A nanobody against a stress responsive alpha-beta barrel protein

The target is a stress responsive alpha-beta barrel domain protein from Bacillota: MIQHIVMFKFKESANGKTKAENLREAKEKMMALKDQIPEIQEMEVHFAAEGAAPTNYDYILVSKFNNMEELAIYQKHPAHVAFGKFVTELREPDGRACMDYVL

The starting binder is a nanobody: QGQLVESGGGLVQPGGSLRLSCADAGDDISLYSMAWYRQAPGKERELVARIGRDGKIYYADFVKGRFTISRDNAKSTLYLQMNSLKPEDTAMYYCARIDIIGSGTRFRRYWGQGTRVTVSA

The predicted pose of the binder on its target:
Amino acid sequence: MIQHIVMFKFKESANGKTKAENLREAKEKMMALKDQIPEIQEMEVHFAAEGAAPTNYDYILVSKFNNMEELAIYQKHPAHVAFGKFVTELREPDGRACMDYVL
Amino acid sequence: QGQLVESGGGLVQPGGSLRLSCADAGDDISLYSMAWYRQAPGKERELVARIGRDGKIYYADFVKGRFTISRDNAKSTLYLQMNSLKPEDTAMYYCARIDIIGSGTRFRRYWGQGTRVTVSA
Repeated sequence: MIQHIVMFKFKESANGKTKAENLREAKEKMMALKDQIPEIQEMEVHFAAEGAAPTNYDYILVSKFNNMEELAIYQKHPAHVAFGKFVTELREPDGRACMDYVL
Repeated sequence: QGQLVESGGGLVQPGGSLRLSCADAGDDISLYSMAWYRQAPGKERELVARIGRDGKIYYADFVKGRFTISRDNAKSTLYLQMNSLKPEDTAMYYCARIDIIGSGTRFRRYWGQGTRVTVSA
């Protein structure tokens, strides 16, 4: 199993919406991928805790895939690519960190 | 190796029909989102149909009214009625159960072993 972790740092506002509004929309769109992308075996999305350091990331995705091949299928999937373009408008330009590890 | 067991696959001629079943013995499938997926040789697994906990149904565009998803909560069984079958419907068909947890912040997917459908003359 492969654990795929992604964190985003969001802009204070984007697309005429606040950070809080954009976080909720990003979570909704990410969770909706489950129907189109069967390679996602598990997924959870969380926001930064109240009182967390303001320089910390705002958004964390924790997801699970059977192997690196299925992770690659997910990453290249048109629905994921569309989500990636959407979230790029909301996050800071260097506001993405990612780690993949073996479970 | 989930708790899900598919059946009803087989060999059928073009234009024929099959009814797939997916049993989840000892569990109440009304509590979950349930779906059928398929995987043709050399292709990626794709959604065929989904029925949500609220009973809302979605069909993939290629279904075009030929397939019907349903469930019998008393028997804990999900069904896929497949009519007007075409050679391109040849695939392994998988049942999936989707547990939505933490007020929608998390999901976990469980798979059956699959049942083979072959549509050929």

Numbering runs sequentially along each chain and follows no antibody scheme. Every structure here is computed, and every binding outcome is a prediction rather than a measurement.

The site centres on a target helix bearing Met31, Lys34 and Asp35, a loop from Ile37 to Ile40, and a strand from Gln41 to His46 that includes the acidic Glu42 and Glu44. Binder residues 105 to 109, in CDR3, pair backbone to backbone with that strand, while framework residues Tyr37, Arg45 and Trp111 surround target Pro38. Each round mutates the best design so far, called the reference.

Round 1 combines Arg106His and Arg109Leu. Versus the reference, the pair is predicted to bind far worse. Binder Arg106 forms salt bridges with target Glu42 and Glu44, and Arg109 hydrogen-bonds to the target backbone at Lys34, Pro38 and Ile40. The mutant has no reliable modelled placement, so its contacts are unknown. Histidine is mostly neutral and leucine's side chain cannot donate hydrogen bonds, so either change could be responsible.

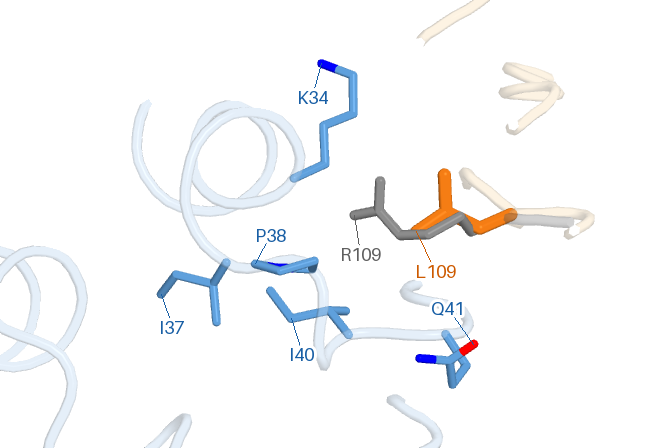
Arg109Leu is shown near target Lys34, Pro38 and Ile40, with the old side chain gray, the new one orange and target residues blue. The close-ups each come from a single predicted structure, whose polar contacts are dashed; the text goes by what most predictions agree on, which may be fewer bonds.

Round 2 tries Phe107Leu, and its predicted effect is to weaken binding greatly. The binder's phenyl ring nestles among target Met31, Lys34, Ile40 and Met43, between helix and strand. With leucine, no convincing complex emerges. Leucine is also hydrophobic, which suggests that this pocket needs the ring's size or flat shape.

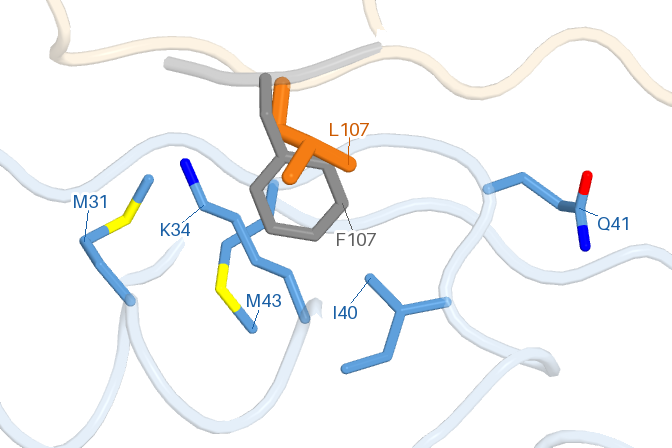
Phe107Leu is shown among target Met31, Lys34, Ile40 and Met43.

In round 3, with Arg50Tyr and Phe107Leu in place, the binder is expected to fall far short of the reference. Tyrosine lacks the charge that pairs Arg50, in CDR2, with target Asp35. The binding geometry is again uncertain, and since Phe107Leu does that alone, we learn little about the tyrosine.

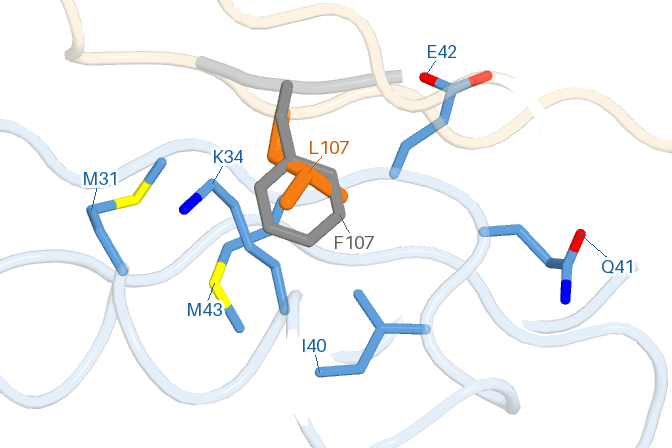
Phe107Leu appears with target Met31, Lys34 and Ile40 through Met43.

Round 4 pairs Ile98Tyr with Phe107Leu. This variant is modelled as a much weaker binder. Binder Ile98 rests against target Lys34, which also borders the Phe107 pocket. No dependable arrangement is found, so a nearby aromatic ring apparently cannot replace the missing one.

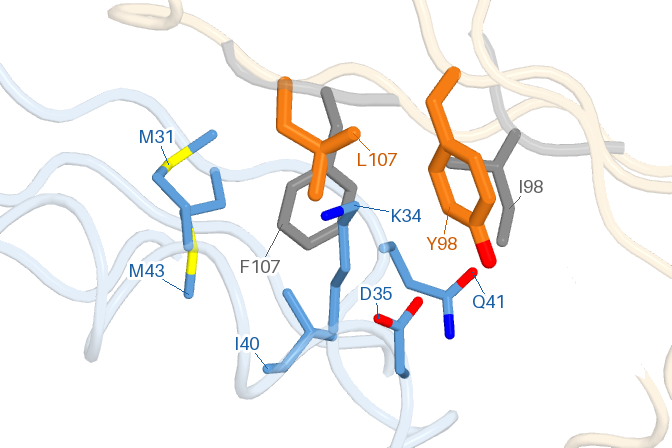
Phe107Leu and Ile98Tyr are drawn with target Met31, Lys34, Asp35 and Met43.

The bottom line on round 5, Arg50Glu with Thr105Pro, is far poorer predicted binding. Glutamate puts a negative charge where the binder faces target Asp35. Proline removes the backbone NH at binder position 105, which pairs with target Val45. Repulsion and disrupted strand pairing are both plausible, but there is no trustworthy structure to distinguish them.

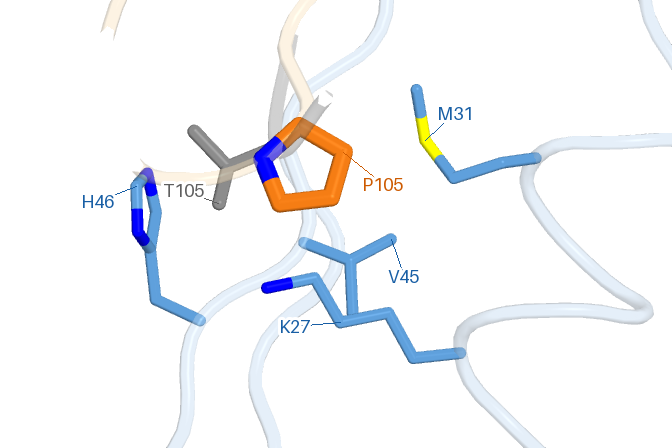
Thr105Pro is shown near target Lys27, Val45 and His46.

Round 6 introduces Thr105Ser and Arg106Lys. Versus the reference, this design is predicted to bind better. Ser105 keeps the backbone pairing with target Val45 and adds a hydrogen bond to target Lys27. Lys106 retains the packing and salt bridge with target Glu44 but gives up Glu42, while binder Arg45 loses contact with target Pro38. The new hydrogen bond may help, though neither mutation is tested alone. Both enter the new reference.

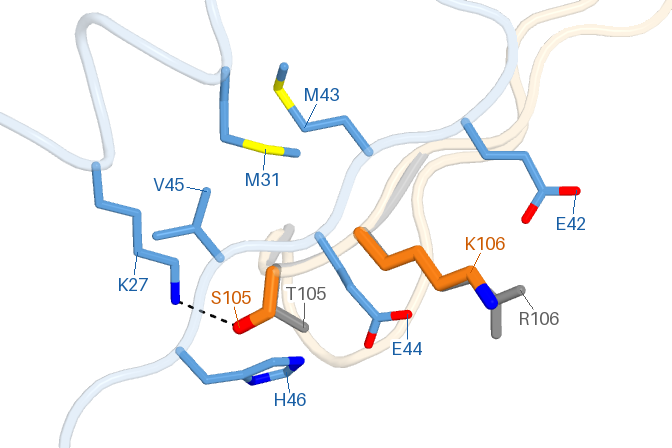
Thr105Ser and Arg106Lys appear with target Lys27, Glu42, Glu44 and Val45.

What Ile100Met does to computed binding in round 7 is leave it about as it is. Binder Ile100, in CDR3, only grazes target Lys34, whereas the longer methionine lies against it. Meanwhile, binder Tyr37 loses its hydrogen bond to the backbone of target Asp35. Gain and loss may cancel, and the reference keeps isoleucine.

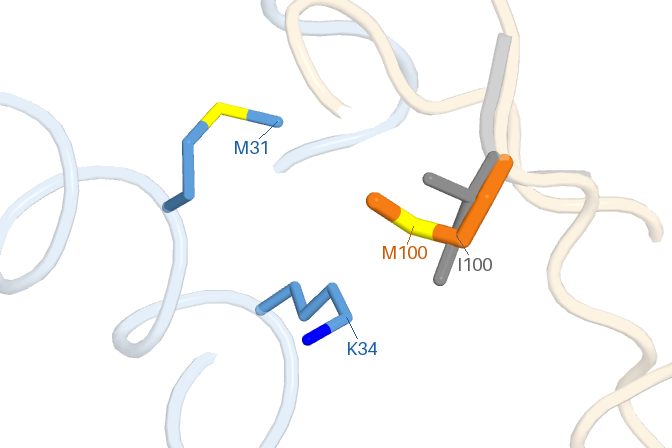
Ile100Met is shown beside target Met31 and Lys34.

With Arg50His and Phe107Val in place for round 8, the binder is predicted to underperform the reference by a wide margin. His50 still touches target Asp35, but without a salt bridge. Val107 preserves the backbone bond to target Met43 and contact with Met31 and Lys34, yet no longer reaches Ile40. An underfilled pocket would fit the earlier leucine result.

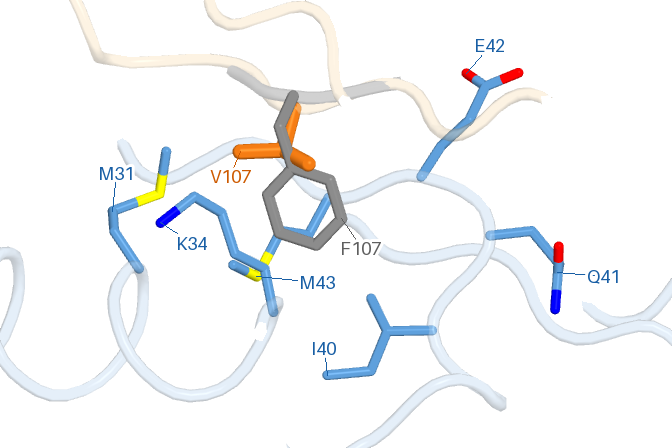
Phe107Val is drawn among target Met31, Lys34, Ile40 and Met43.

As a variant of the reference, round 9's Phe107Glu is computed to be a far weaker binder. It cannot be placed on the target with confidence. Glutamate removes the ring and offers a charge to a largely nonpolar pocket, where shedding its water would probably be costly.

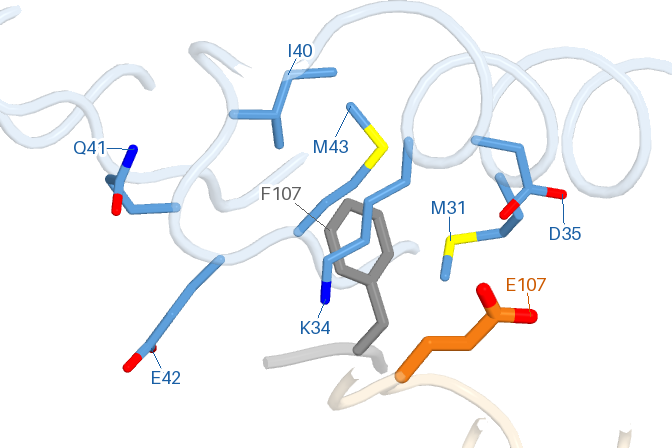
Phe107Glu appears with target Met31, Lys34, Ile40 and Met43.

For Arg108Asn with Arg109Thr in round 10, the verdict is much poorer predicted binding. Binder Arg108 lies along target Glu42 and forms a salt bridge with it, while Arg109 reaches the backbone of the target loop. The mutant's contacts are unresolved. Both replacements are shorter and neutral, so lost reach or charge may matter.

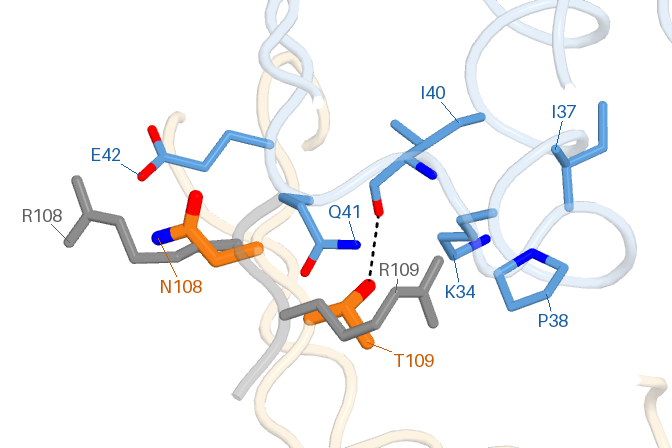
Arg108Asn and Arg109Thr are shown with target Pro38, Ile40, Gln41 and Glu42.

Round 11 makes Arg50His and Ser105Thr. Versus the reference, the pair is expected to bind about equally well. His50 again touches target Asp35 without a salt bridge. Thr105 trades the hydrogen bond to target Lys27 for contact with His46, and binder Arg109 gains a hydrogen bond to the backbone of target Ile37. Neither mutation is kept, but the tolerance of His50 here points to Val107 as the main problem in round 8.

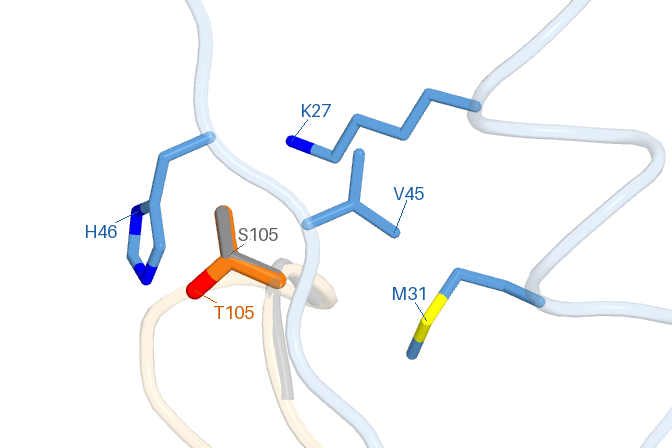
Ser105Thr is drawn near target Lys27, Val45 and His46.

Round 12 tests Arg109Leu alone, and its modelled effect is to weaken binding sharply. Binder Arg109 lies against target Pro38 and Gln41 while donating hydrogen bonds to backbone carbonyls where the helix ends. Leucine's side chain cannot make those bonds, which may be why no credible complex results. This mutation could account for round 1 by itself.

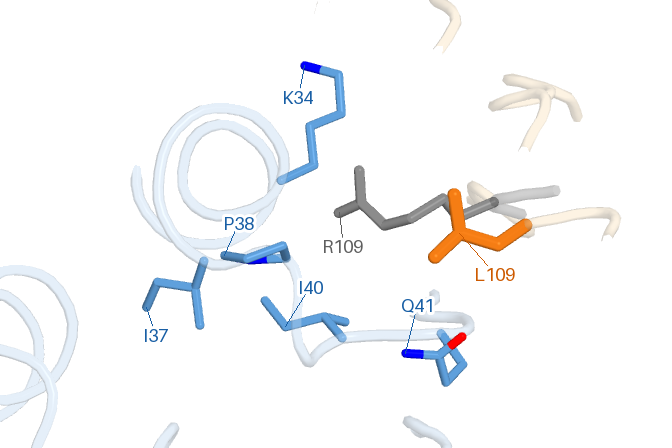
Arg109Leu appears beside target Lys34, Pro38, Ile40 and Gln41.

With Arg109Gly in place in round 13, the binder is predicted to trail the reference badly. Its position on the target is uncertain. Glycine could in principle keep the backbone pairing with target Gln41, but it has no side chain to offer the loop and may make CDR3 more flexible.

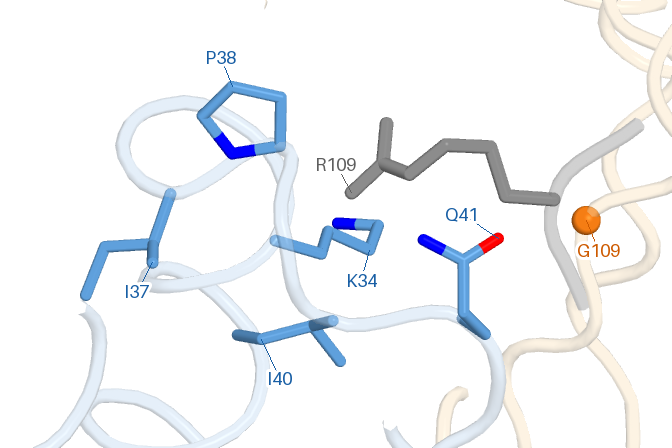
Arg109Gly is shown with target Lys34, Pro38, Ile40 and Gln41.

Round 14 combines Arg50Tyr and Arg109Ser, giving a variant modelled as a weaker binder. Tyr50 makes no lasting target contact. Ser109 hydrogen-bonds to the target backbone at Ile40 and keeps the pairing with Gln41, but loses Lys34 and Pro38. Binder Tyr37 also loses its bond to target Asp35, although a close approach between binder Glu44 and the like-charged target Glu39 disappears. Serine may replace a little of arginine's bonding, but the paired mutations leave the reason for this milder decline uncertain.

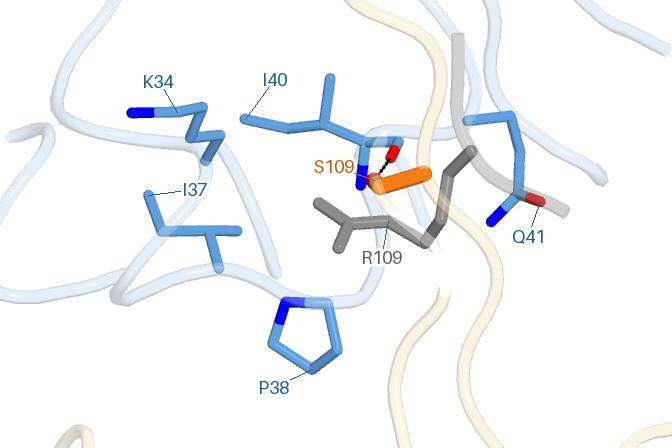
Arg109Ser is drawn with target Lys34, Pro38, Ile40 and Gln41.

The bottom line on Lys56Ser with Arg108Lys, in round 15, is improved predicted binding. Binder position 56, in CDR2, has no persistent target contact before or after. Lys108 still lies against target Glu42 but lacks arginine's salt bridge. These contacts do not explain the gain, and neither mutation can be credited separately. Both are carried forward.

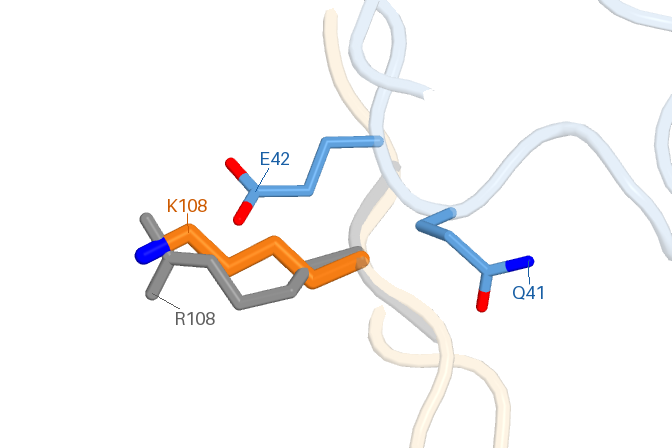
Arg108Lys appears beside target Gln41 and Glu42.

Round 16 makes Ser33Asp in CDR1. Versus the reference, it is predicted to bind better. The serine has no consistent target partner, whereas aspartate forms a salt bridge with target Lys34. That attraction seems to outweigh both the nearby negative charge of target Asp35 and the loss of contact between binder Ile98 and target Lys34. The mutation is kept.

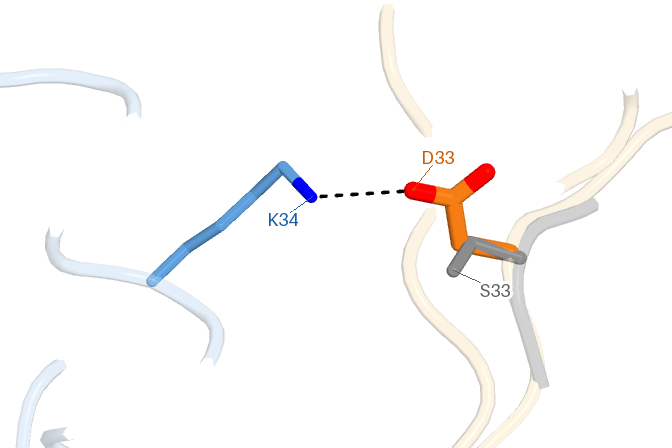
Ser33Asp is shown with target Lys34.

The best design carries Ser33Asp, Lys56Ser, Thr105Ser, Arg106Lys and Arg108Lys. Its interface is modelled with confidence, and it is predicted to bind far better than the starting nanobody.

Its sequence is: QGQLVESGGGLVQPGGSLRLSCADAGDDISLYDMAWYRQAPGKERELVARIGRDGSIYYADFVKGRFTISRDNAKSTLYLQMNSLKPEDTAMYYCARIDIIGSGSKFKRYWGQGTRVTVSA

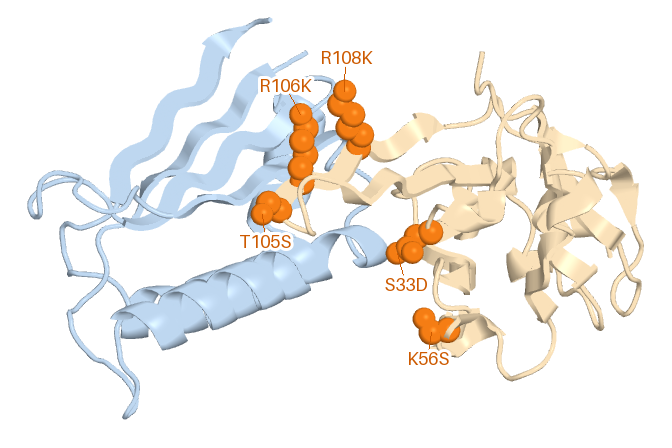
The final complex shows the target in pale blue and the binder in pale orange, with side chains that differ from the start as orange spheres.

Against this target, the predictions favor a CDR3 that pairs with the exposed strand and is anchored by Phe107 and Arg109. Position 107 suits a large aromatic side chain that fills the space among target Met31, Lys34, Ile40 and Met43. Position 109 suits a long hydrogen-bond donor that reaches the loop backbone. The framework residues around target Pro38 complete the interface, though they are never varied.

Around the anchors, the predictions favor aspartate at binder position 33, facing target Lys34, and the pairs Ser105 with Lys106 and Ser56 with Lys108, which keep positive side chains along the acidic strand. They tolerate Met100, and His50 alongside Thr105. They disfavor smaller or acidic replacements for Phe107, short or nonpolar replacements for Arg109, and the combination of glutamate at 50 with proline at 105.